The target is the glycine cleavage system H protein (lipoate-binding) from Levilactobacillus, possibly just one domain of it.

Target sequence: MIDRLETSADALWLTPQAPGIVRLGFADNGRELVGPVKHLTWQTQTGRVNLGDPFLMVEGTKETIVLRFPLAGRIKQINPDLVAHPEWLDTHNDARDWMVDLDDE

Starting binder, a nanobody, numbered straight along the chain rather than by an antibody scheme: EVQLVESGGGLVQAGGSLGLSCSASGLISRNDQLGWYRQAPGKQREFVARIIGDSYKKYADTVKGRFTISRDNAKNTVYLQMNSLKPEDTAVYYCSSLSISNDRYWGQGTLVTVSS

Predicted complex (target, then binder):
């Protein structure tokens, strides 16, 4: 299991969604590291978060990684379908591999 | 350790434009928060703009629509384009970085003076 801030940051993509809202999703560096994704465990699903707080454990065939917030903010929503469909993280598809919308208050 | 060096400050007339740059030395991750703060004489330092990654940007309400932050990762440089400048924008502008490990670094500052 890998739980390093640099590795977590490299495994995430960030895109603007609305004024003050950033979307976090799973980047190709993360896919390459964990391999096909088997299981997902949410660490934090709601509320205010700080830089470095954990939000999702991604268990793949090659490795397990803990993803951590790359900025502080308030969770607006999570992707509710990911736990039922961990394999959606195996390919880049903006509609499916997004994880958290964060309000950068 | 990261060192930040601002440049581009100077005197400009109200309504004018000025571009600031900040060169970073040392290790900077593309996901580190890079930004600009400013401090006018006798006032507290205030947030101006922040960029995370290539495209996520946030601005203070007082500068939205006039200022643009950007970065060039190959050059390890962050920029602040300031348009439609007002005398209220007069301040020392500081470049800042916040690492993913919550370590913050500051540049020495560059003075921007906007005359009426």
């Amino acid at each position: 299991m890998i739980d390093r801030l640099e590795t977590s940051a490299d495994a995430l993509w960030l895109t603007p969604q609305a004024p003050g809202i950033v979307r976090l999703g799973f980047a190709d560096n993360g896919r390459e590291l964990v391999g096909p994704v088997k299981h997902l465990t949410w660490q934090t699903q709601t509320g205010r978060v700080n830089l470095g707080d954990p939000f999702l454990m991604v268990e793949g065939t090659k490795e397990t990684i803990v993803l951590r917030f790359p900025l502080a903010g308030r969770i607006k929503q999570i992707n509710p379908d990911l736990v039922a469909h961990p394999e959606w993280l195996d390919t880049h598809n903006d509609a499916r591999d997004w994880m958290v919308d964060l309000d950068d208050e | 350790e990261v060192q930040l060096v601002e440049s581009g400050g100077g005197l400009v007339q109200a309504g004018g434009s000025l571009g600031l740059s900040c060169s970073a030395s040392g290790l900077i991750s593309r996901n580190d928060q890079l930004g600009w703060y400013r401090q006018a004489p006798g006032k507290q330092r205030e947030f101006v703009a922040r960029i995370i990654g290539d495209s996520y940007k946030k601005y203070a309400d007082t500068v939205k629509g006039r200022f643009t932050i950007s970065r060039d990762n190959a050059k390890n440089t962050v920029y602040l384009q300031m348009n439609s400048l007002k005398p209220e924008d007069t301040a020392v502008y500081y470049c800042s970085s916040l690492s993913i490990s919550n370590d913050r670094y500051w540049g020495q500052g560059t003075l921007v003076t906007v005359s009426s």

Nobody has made or tested any of these binders; the structures and the binding outcomes alike are computed predictions.

Carrying Y56->A in CDR2 and I100->E in CDR3, the binder is predicted to bind far worse than the starting design, which stays the working design. Y56 packs on the target's P16, V22 and D104 and hydrogen-bonds to D104; I100 packs on L5, E6 and A9. The model can't place either new side chain reliably. A likely reason is that alanine gives up both the ring and the hydrogen bond, though the glutamate may matter just as much.

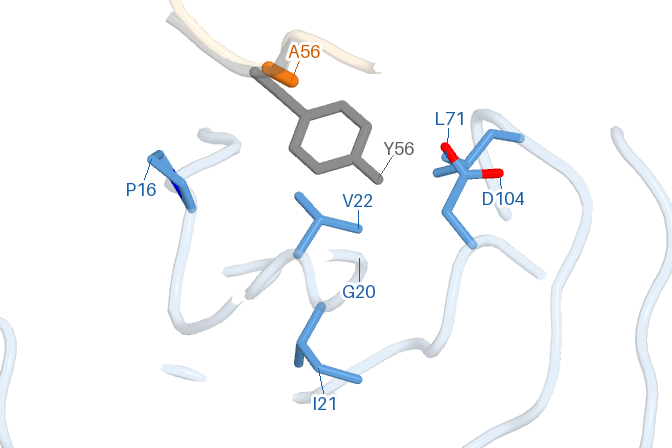
Y56->A laid onto the earlier design's pose, with the old side chain gray, the new one orange and target residues including P16, V22 and D104 blue. Here and below, any dashes link polar atoms that lie close in one sampled model; a bond that most other predictions lack is treated as absent in the text.

For the R30->S (CDR1), S55->I (CDR2) mutant, we'd expect binding to be weaker than the working design's, so neither replacement is kept. R30 lightly contacts the target's D10 and N29, and S55 grazes L14, T15 and P16. Neither new residue gets a dependable position. Serine lacks arginine's positive charge, which plausibly suits a spot near D10, but the pair can't be separated.

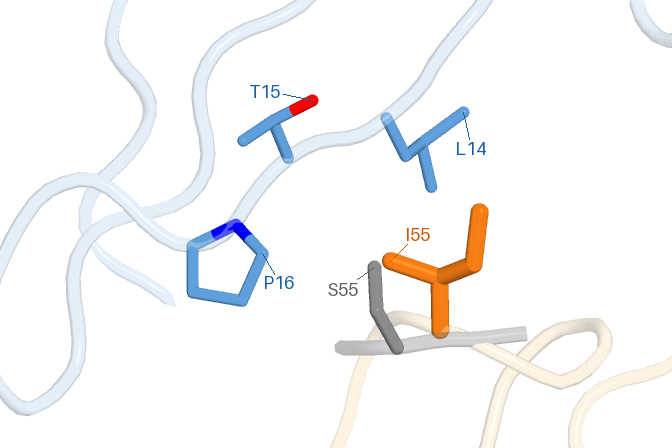
Close-up of S55->I with the target's L14, T15 and P16.

Within the binder, R30->N in CDR1 plus I100->E in CDR3 greatly decreases the predicted affinity for the target, and the working design is unchanged. R30 sits by the target's D10, while I100 packs on L5, E6 and A9. Neither replacement is placed with confidence. The inference here is charge: glutamate brings a negative group to a greasy contact that also includes the target's own acidic E6.

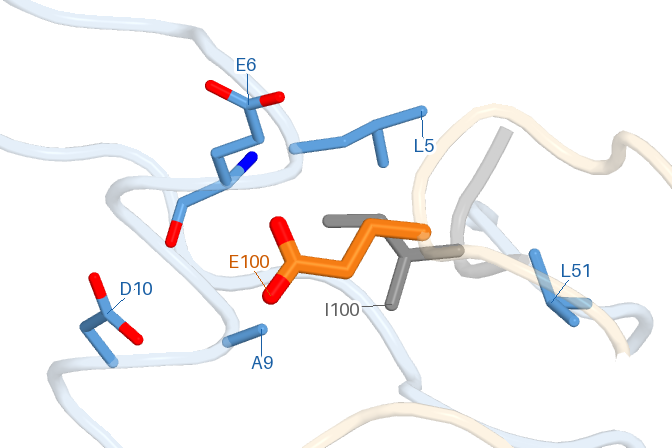
I100->E laid onto the earlier design's pose, with the target's L5, E6, A9, D10 and L51.

Scoring of I100->M with S101->V, both in CDR3, places the mutant below the working design in predicted binding, so both are dropped. This time the contacts are readable. M100 keeps the target's L5, loses E6 and A9, and picks up L51 and P70. V101 still brushes L5, as S101 does, and now reaches L51 too. Contacts are traded rather than simply lost, so they don't really explain the drop.

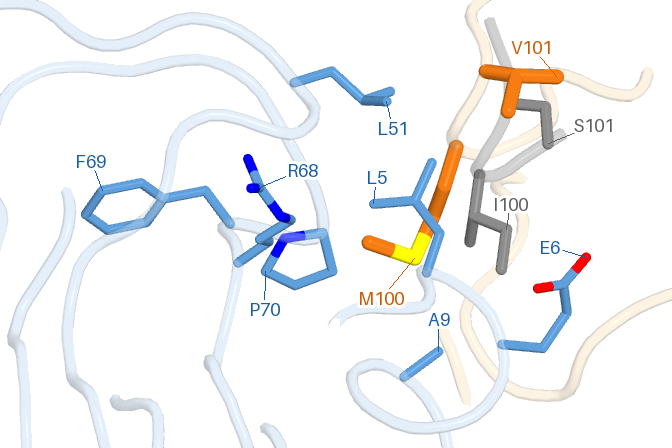
Close-up of I100->M and S101->V with target residues including L5, A9, L51 and P70.

With N31->R in CDR1 and I100->Y in CDR3 installed, the binder should prove a much inferior one, going by the prediction; the working design stands. N31 packs on the target's A9, and I100 shares that residue along with L5 and E6. Neither new side chain settles into a trustworthy position. Both are much bigger than what they replace, so crowding around A9 is a reasonable guess.

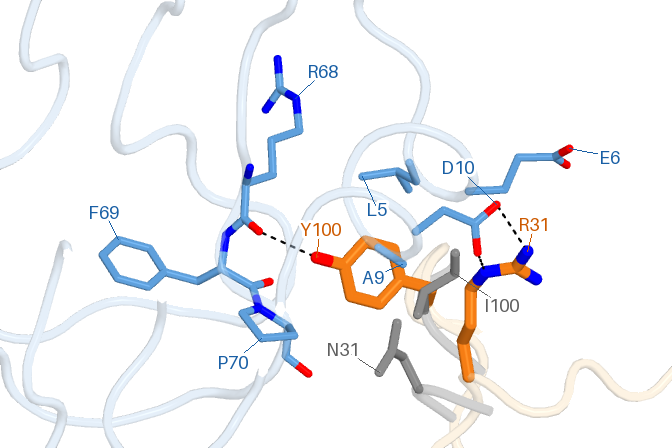
Close-up of I100->Y and N31->R with target residues including L5, E6, A9 and D10.

S29->D in CDR1 together with S101->P in CDR3: the predicted effect is strongly unfavorable for binding, and neither is carried forward. S29 has no steady contact with the target, and S101 only grazes L5, so there is little contact to lose. Neither replacement is modelled reliably. One possible factor is that the aspartate adds negative charge to a loop that lies near the target's D10.

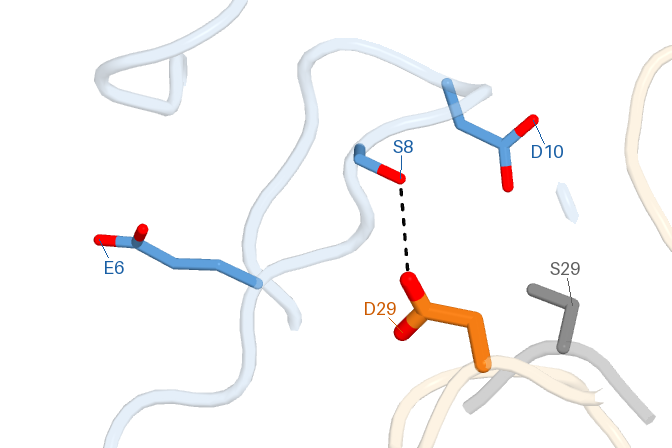
Close-up of S29->D with the target's E6, S8 and D10.

Carrying S55->E in CDR2 and S99->G in CDR3, the binder is predicted to bind about like the working design, which is kept as it was. E55 grazes the target's L14, T15 and P16 just as S55 does, and G99 still brushes L51. Elsewhere, N31's side chain gains a hydrogen bond to the backbone of L12, while I100 swaps E6 for L51 and P70. Both sites sit at the edge of the contact, which probably explains the tolerance.

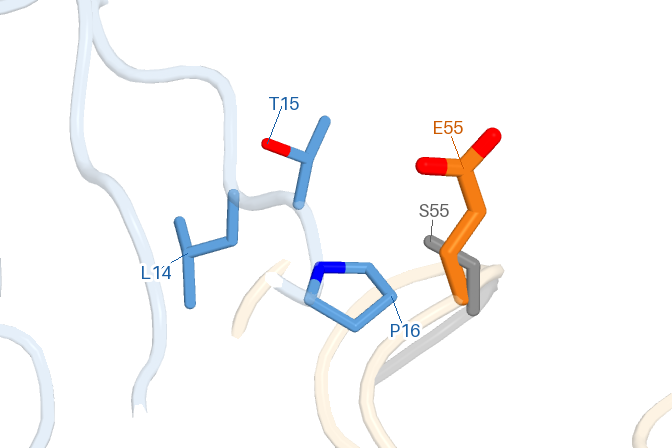
Close-up of S55->E with the target's L14, T15 and P16.

For the mutant with Q33->I (CDR1), I52->M and Y56->N (both CDR2) and I100->L (CDR3), we'd expect binding to be far weaker than the working design's, so all four are discarded. Q33 lightly touches the target's L51, P70 and L71; I52 packs on L14 and L71; Y56 and I100 hold the contacts already described. None of the new side chains is placed with confidence. With four replacements at once, the blame can't be assigned.

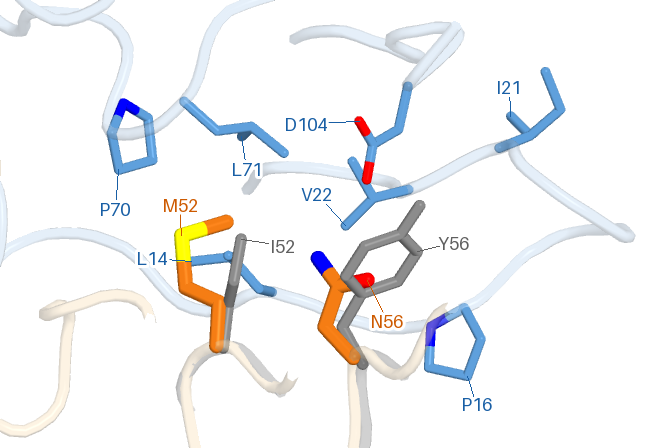
Y56->N and I52->M laid onto the earlier design's pose, with target residues including L14, P16, L71 and D104.

Within the binder, Y56->N in CDR2 and I100->L in CDR3, now without the other two, greatly decreases the predicted affinity; the working design remains. So this pair is enough for a large loss on its own. Asparagine is polar but has no aromatic ring to lay against the target's P16 and V22, a plausible part of the problem. Leucine is close to isoleucine in size and greasiness, yet its share is unknown, and neither residue has a reliable position.

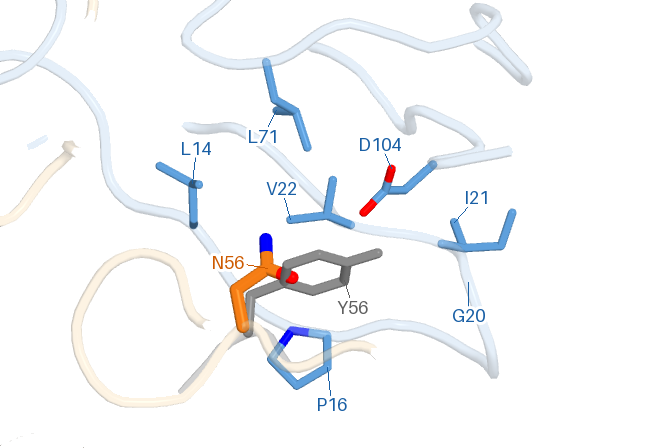
Y56->N laid onto the earlier design's pose, with target residues including P16, V22, L71 and D104.

Scoring of I52->L with Y56->E, both in CDR2, places the mutant far below the working design in predicted binding, so neither is kept. I52 packs on the target's L14 and L71, and Y56 on P16, V22 and D104. Both replacements lack a dependable pose. The likeliest trouble is glutamate facing the target's D104, since like charges repel.

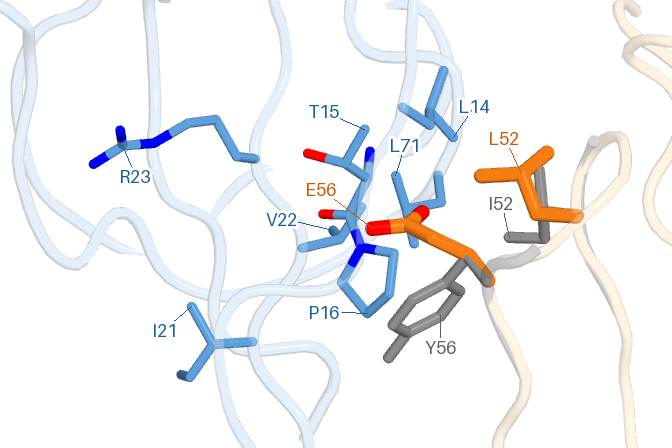
Y56->E and I52->L laid onto the earlier design's pose, with target residues including L14, P16, V22 and L71.

With S55->A in CDR2 and I100->F, S101->G and N102->D in CDR3 installed, the binder should prove an inferior one by prediction, and the working design holds. S55, S101 and N102 make only light contacts, with N102 near the target's L51; I100 is the one that packs firmly, on L5, E6 and A9. None of the four is placed reliably. Phenylalanine may be too bulky there, but nothing isolates it.

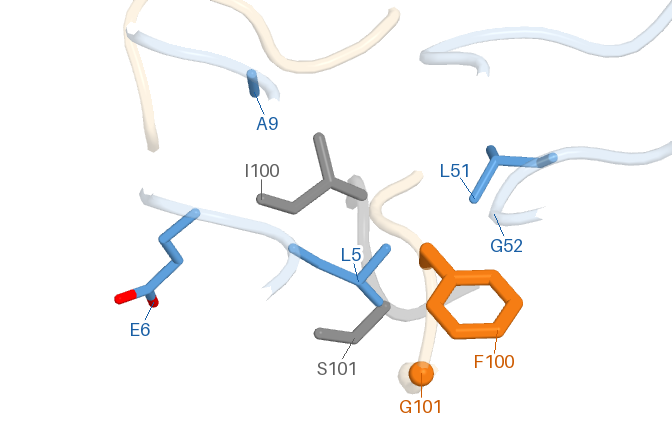
I100->F and S101->G laid onto the earlier design's pose, with target residues including L5, E6, A9 and L51.

N31->G in CDR1 with Y56->Q in CDR2: the predicted effect is strongly unfavorable for binding, and both are dropped. Glycine has no side chain to pack on the target's A9. Glutamine can still hydrogen-bond in principle, but it lacks the ring that Y56 sets against P16 and V22, which may be what counts. Neither position is modelled with confidence.

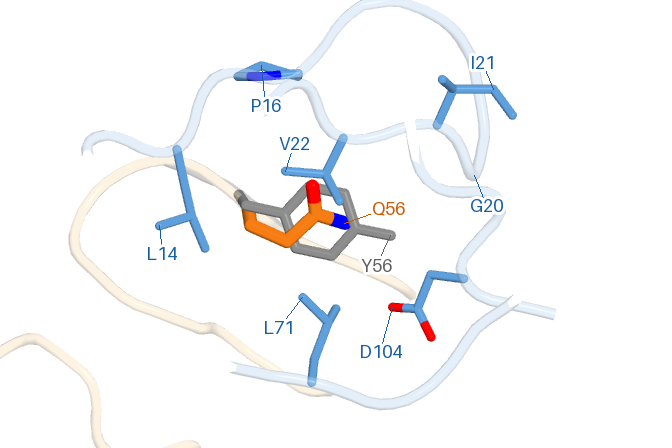
Y56->Q laid onto the earlier design's pose, with target residues including P16, V22, L71 and D104.

Carrying R50->H in CDR2 and I100->P in CDR3, the binder is predicted to bind far worse than the working design, which stays put. R50 forms a salt bridge with the target's D104, and I100 packs on L5, E6 and A9. Neither new residue is placed reliably. Histidine is shorter and mostly uncharged at neutral pH, so a weakened salt bridge is a fair inference, with proline's share unknown.

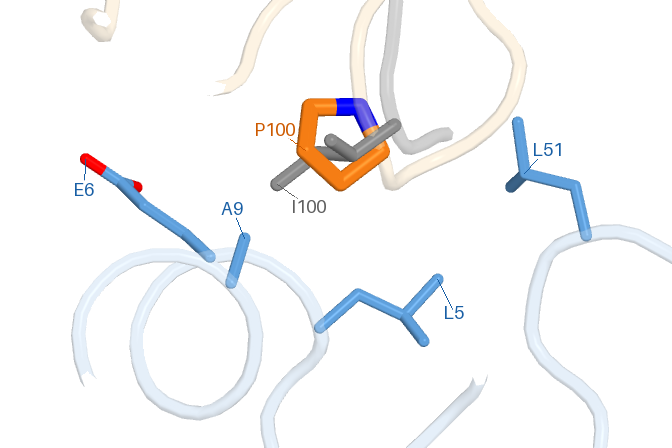
Close-up of I100->P with the target's L5, E6, A9 and L51.

For the mutant with I52->V and S55->N in CDR2 and I100->V and N102->G in CDR3, we'd expect binding to be stronger than the working design's, so all four are carried forward. V100 keeps the target's L5, E6 and A9. V52 holds L14 but lets go of L71, while N55 and G102 still make light contacts. N31 trades its packing on A9 for a side-chain hydrogen bond to the backbone of L12. That bond may help, but no single replacement can claim the gain.

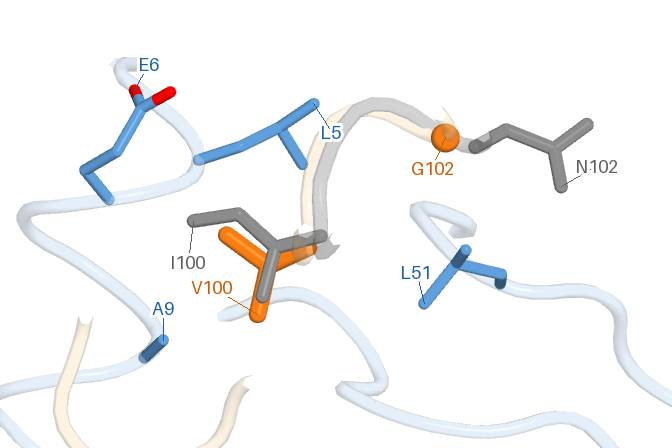
Close-up of I100->V and N102->G with the target's L5, E6, A9 and L51.

Within the binder, K57->A in CDR2 and S99->N in CDR3 increases the predicted affinity for the target, and both join the working design. Position 57 has no steady contact before or after, and position 99 only brushes the target's L51 either way. The changes show up elsewhere: Q33 hydrogen-bonds to the backbone of P70, N31 packs on A9 again, N55 packs on P16, and V100 keeps L5 but loses E6 and A9. Why these two replacements would cause that isn't clear from the contacts.

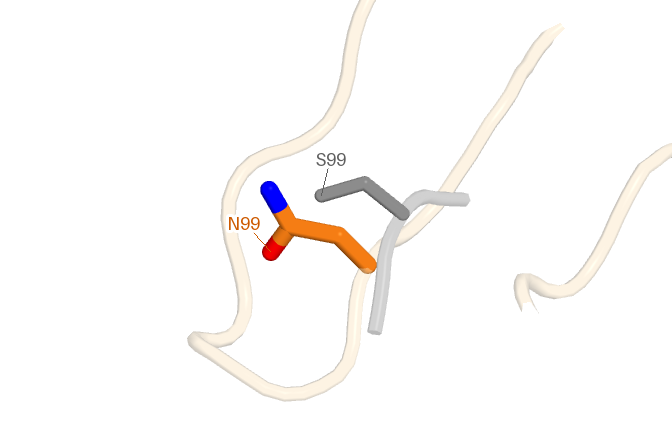
Close-up of S99->N, with no target residue close enough to be drawn.

Scoring of Y56->F in CDR2 with S101->D in CDR3 places the mutant far below the working design in predicted binding, so neither is adopted. Here the model does show the new contacts. F56 keeps the target's P16 and V22 and adds L14 and T15, but loses L71 and D104, including the hydrogen bond. D101 packs on L5, and V100 gains L51. Phenylalanine is tyrosine without the hydroxyl, so the lost polar contact is the natural suspect, though D101 could contribute.

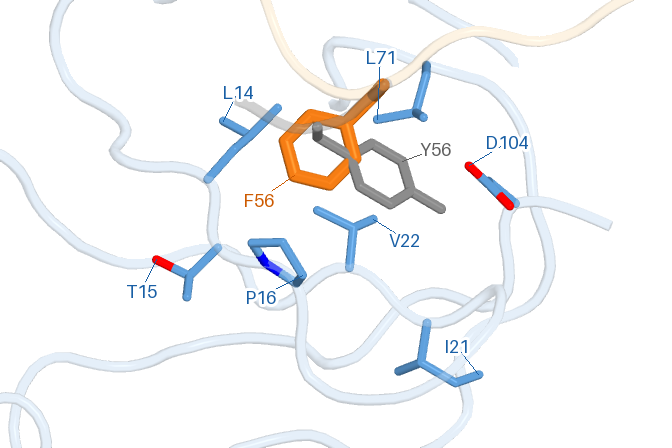
Close-up of Y56->F with target residues including L14, P16, V22, L71 and D104.

With V100->I and R104->E, both in CDR3, installed, the binder should prove a superior one by prediction, and both are carried forward. I100 returns to the starting residue in a changed setting: where V100 packs only on the target's L5, I100 packs on L5, A9, L51, R68, F69 and P70. The larger greasy side chain plausibly covers more surface. The binder's position 104 has no steady contact in either form, so any part it plays is unexplained.

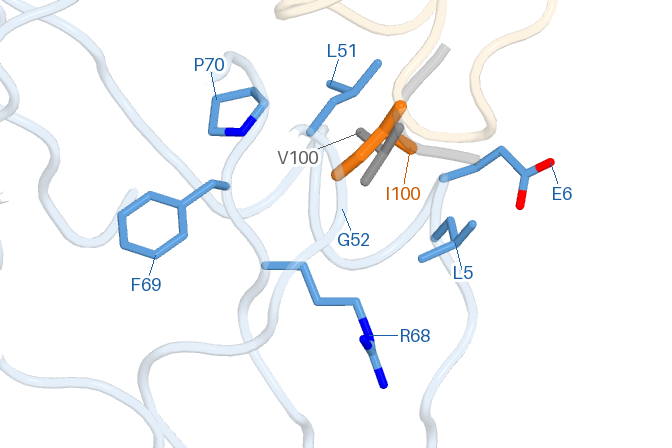
Close-up of V100->I with target residues including L5, L51, R68, F69 and P70.

The best design overall is therefore the one carrying I52->V, S55->N, K57->A, S99->N, N102->G and R104->E, with I100 back in place. It is predicted to bind far better than the start, with moderate confidence in its modelled interface.

Final binder sequence: EVQLVESGGGLVQAGGSLGLSCSASGLISRNDQLGWYRQAPGKQREFVARIVGDNYAKYADTVKGRFTISRDNAKNTVYLQMNSLKPEDTAVYYCSSLNISGDEYWGQGTLVTVSS

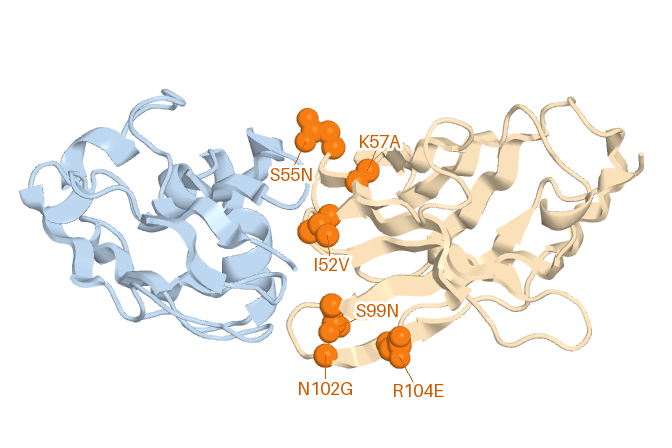
The whole final complex, with the target pale blue, the binder pale orange and the side chains that differ from the start as orange spheres.

So what does this target want? The predictions favor a tyrosine at 56, which combines a ring against the target's P16, V22 and L71 with a hydrogen bond to D104. Alanine, asparagine, glutamate, glutamine and phenylalanine all go with large losses there, though always alongside another replacement. R50 supplies the positive charge for D104; histidine was tried only with I100->P.

Position 100 favors a branched, greasy side chain: isoleucine in the final setting, with valine also part of a gain. Every mutant with glutamate, methionine, tyrosine, leucine, phenylalanine or proline there is predicted to be worse, again never in isolation. V52 on L14 and the never-varied L98 on L51 add greasy contact.

Around the edges, small polar side chains look useful: N31 and Q33 reach target backbone, and N55 packs on P16. I'd keep R30 too, whose backbone hydrogen-bonds to D10. Avoid adding negative charge close to E6, D10 or D104, and avoid bulk at 31 and 100. Away from the firm contacts there is more freedom, as S55->E shows, but position 101 deserves caution, since every mutant that changes it is predicted to be worse.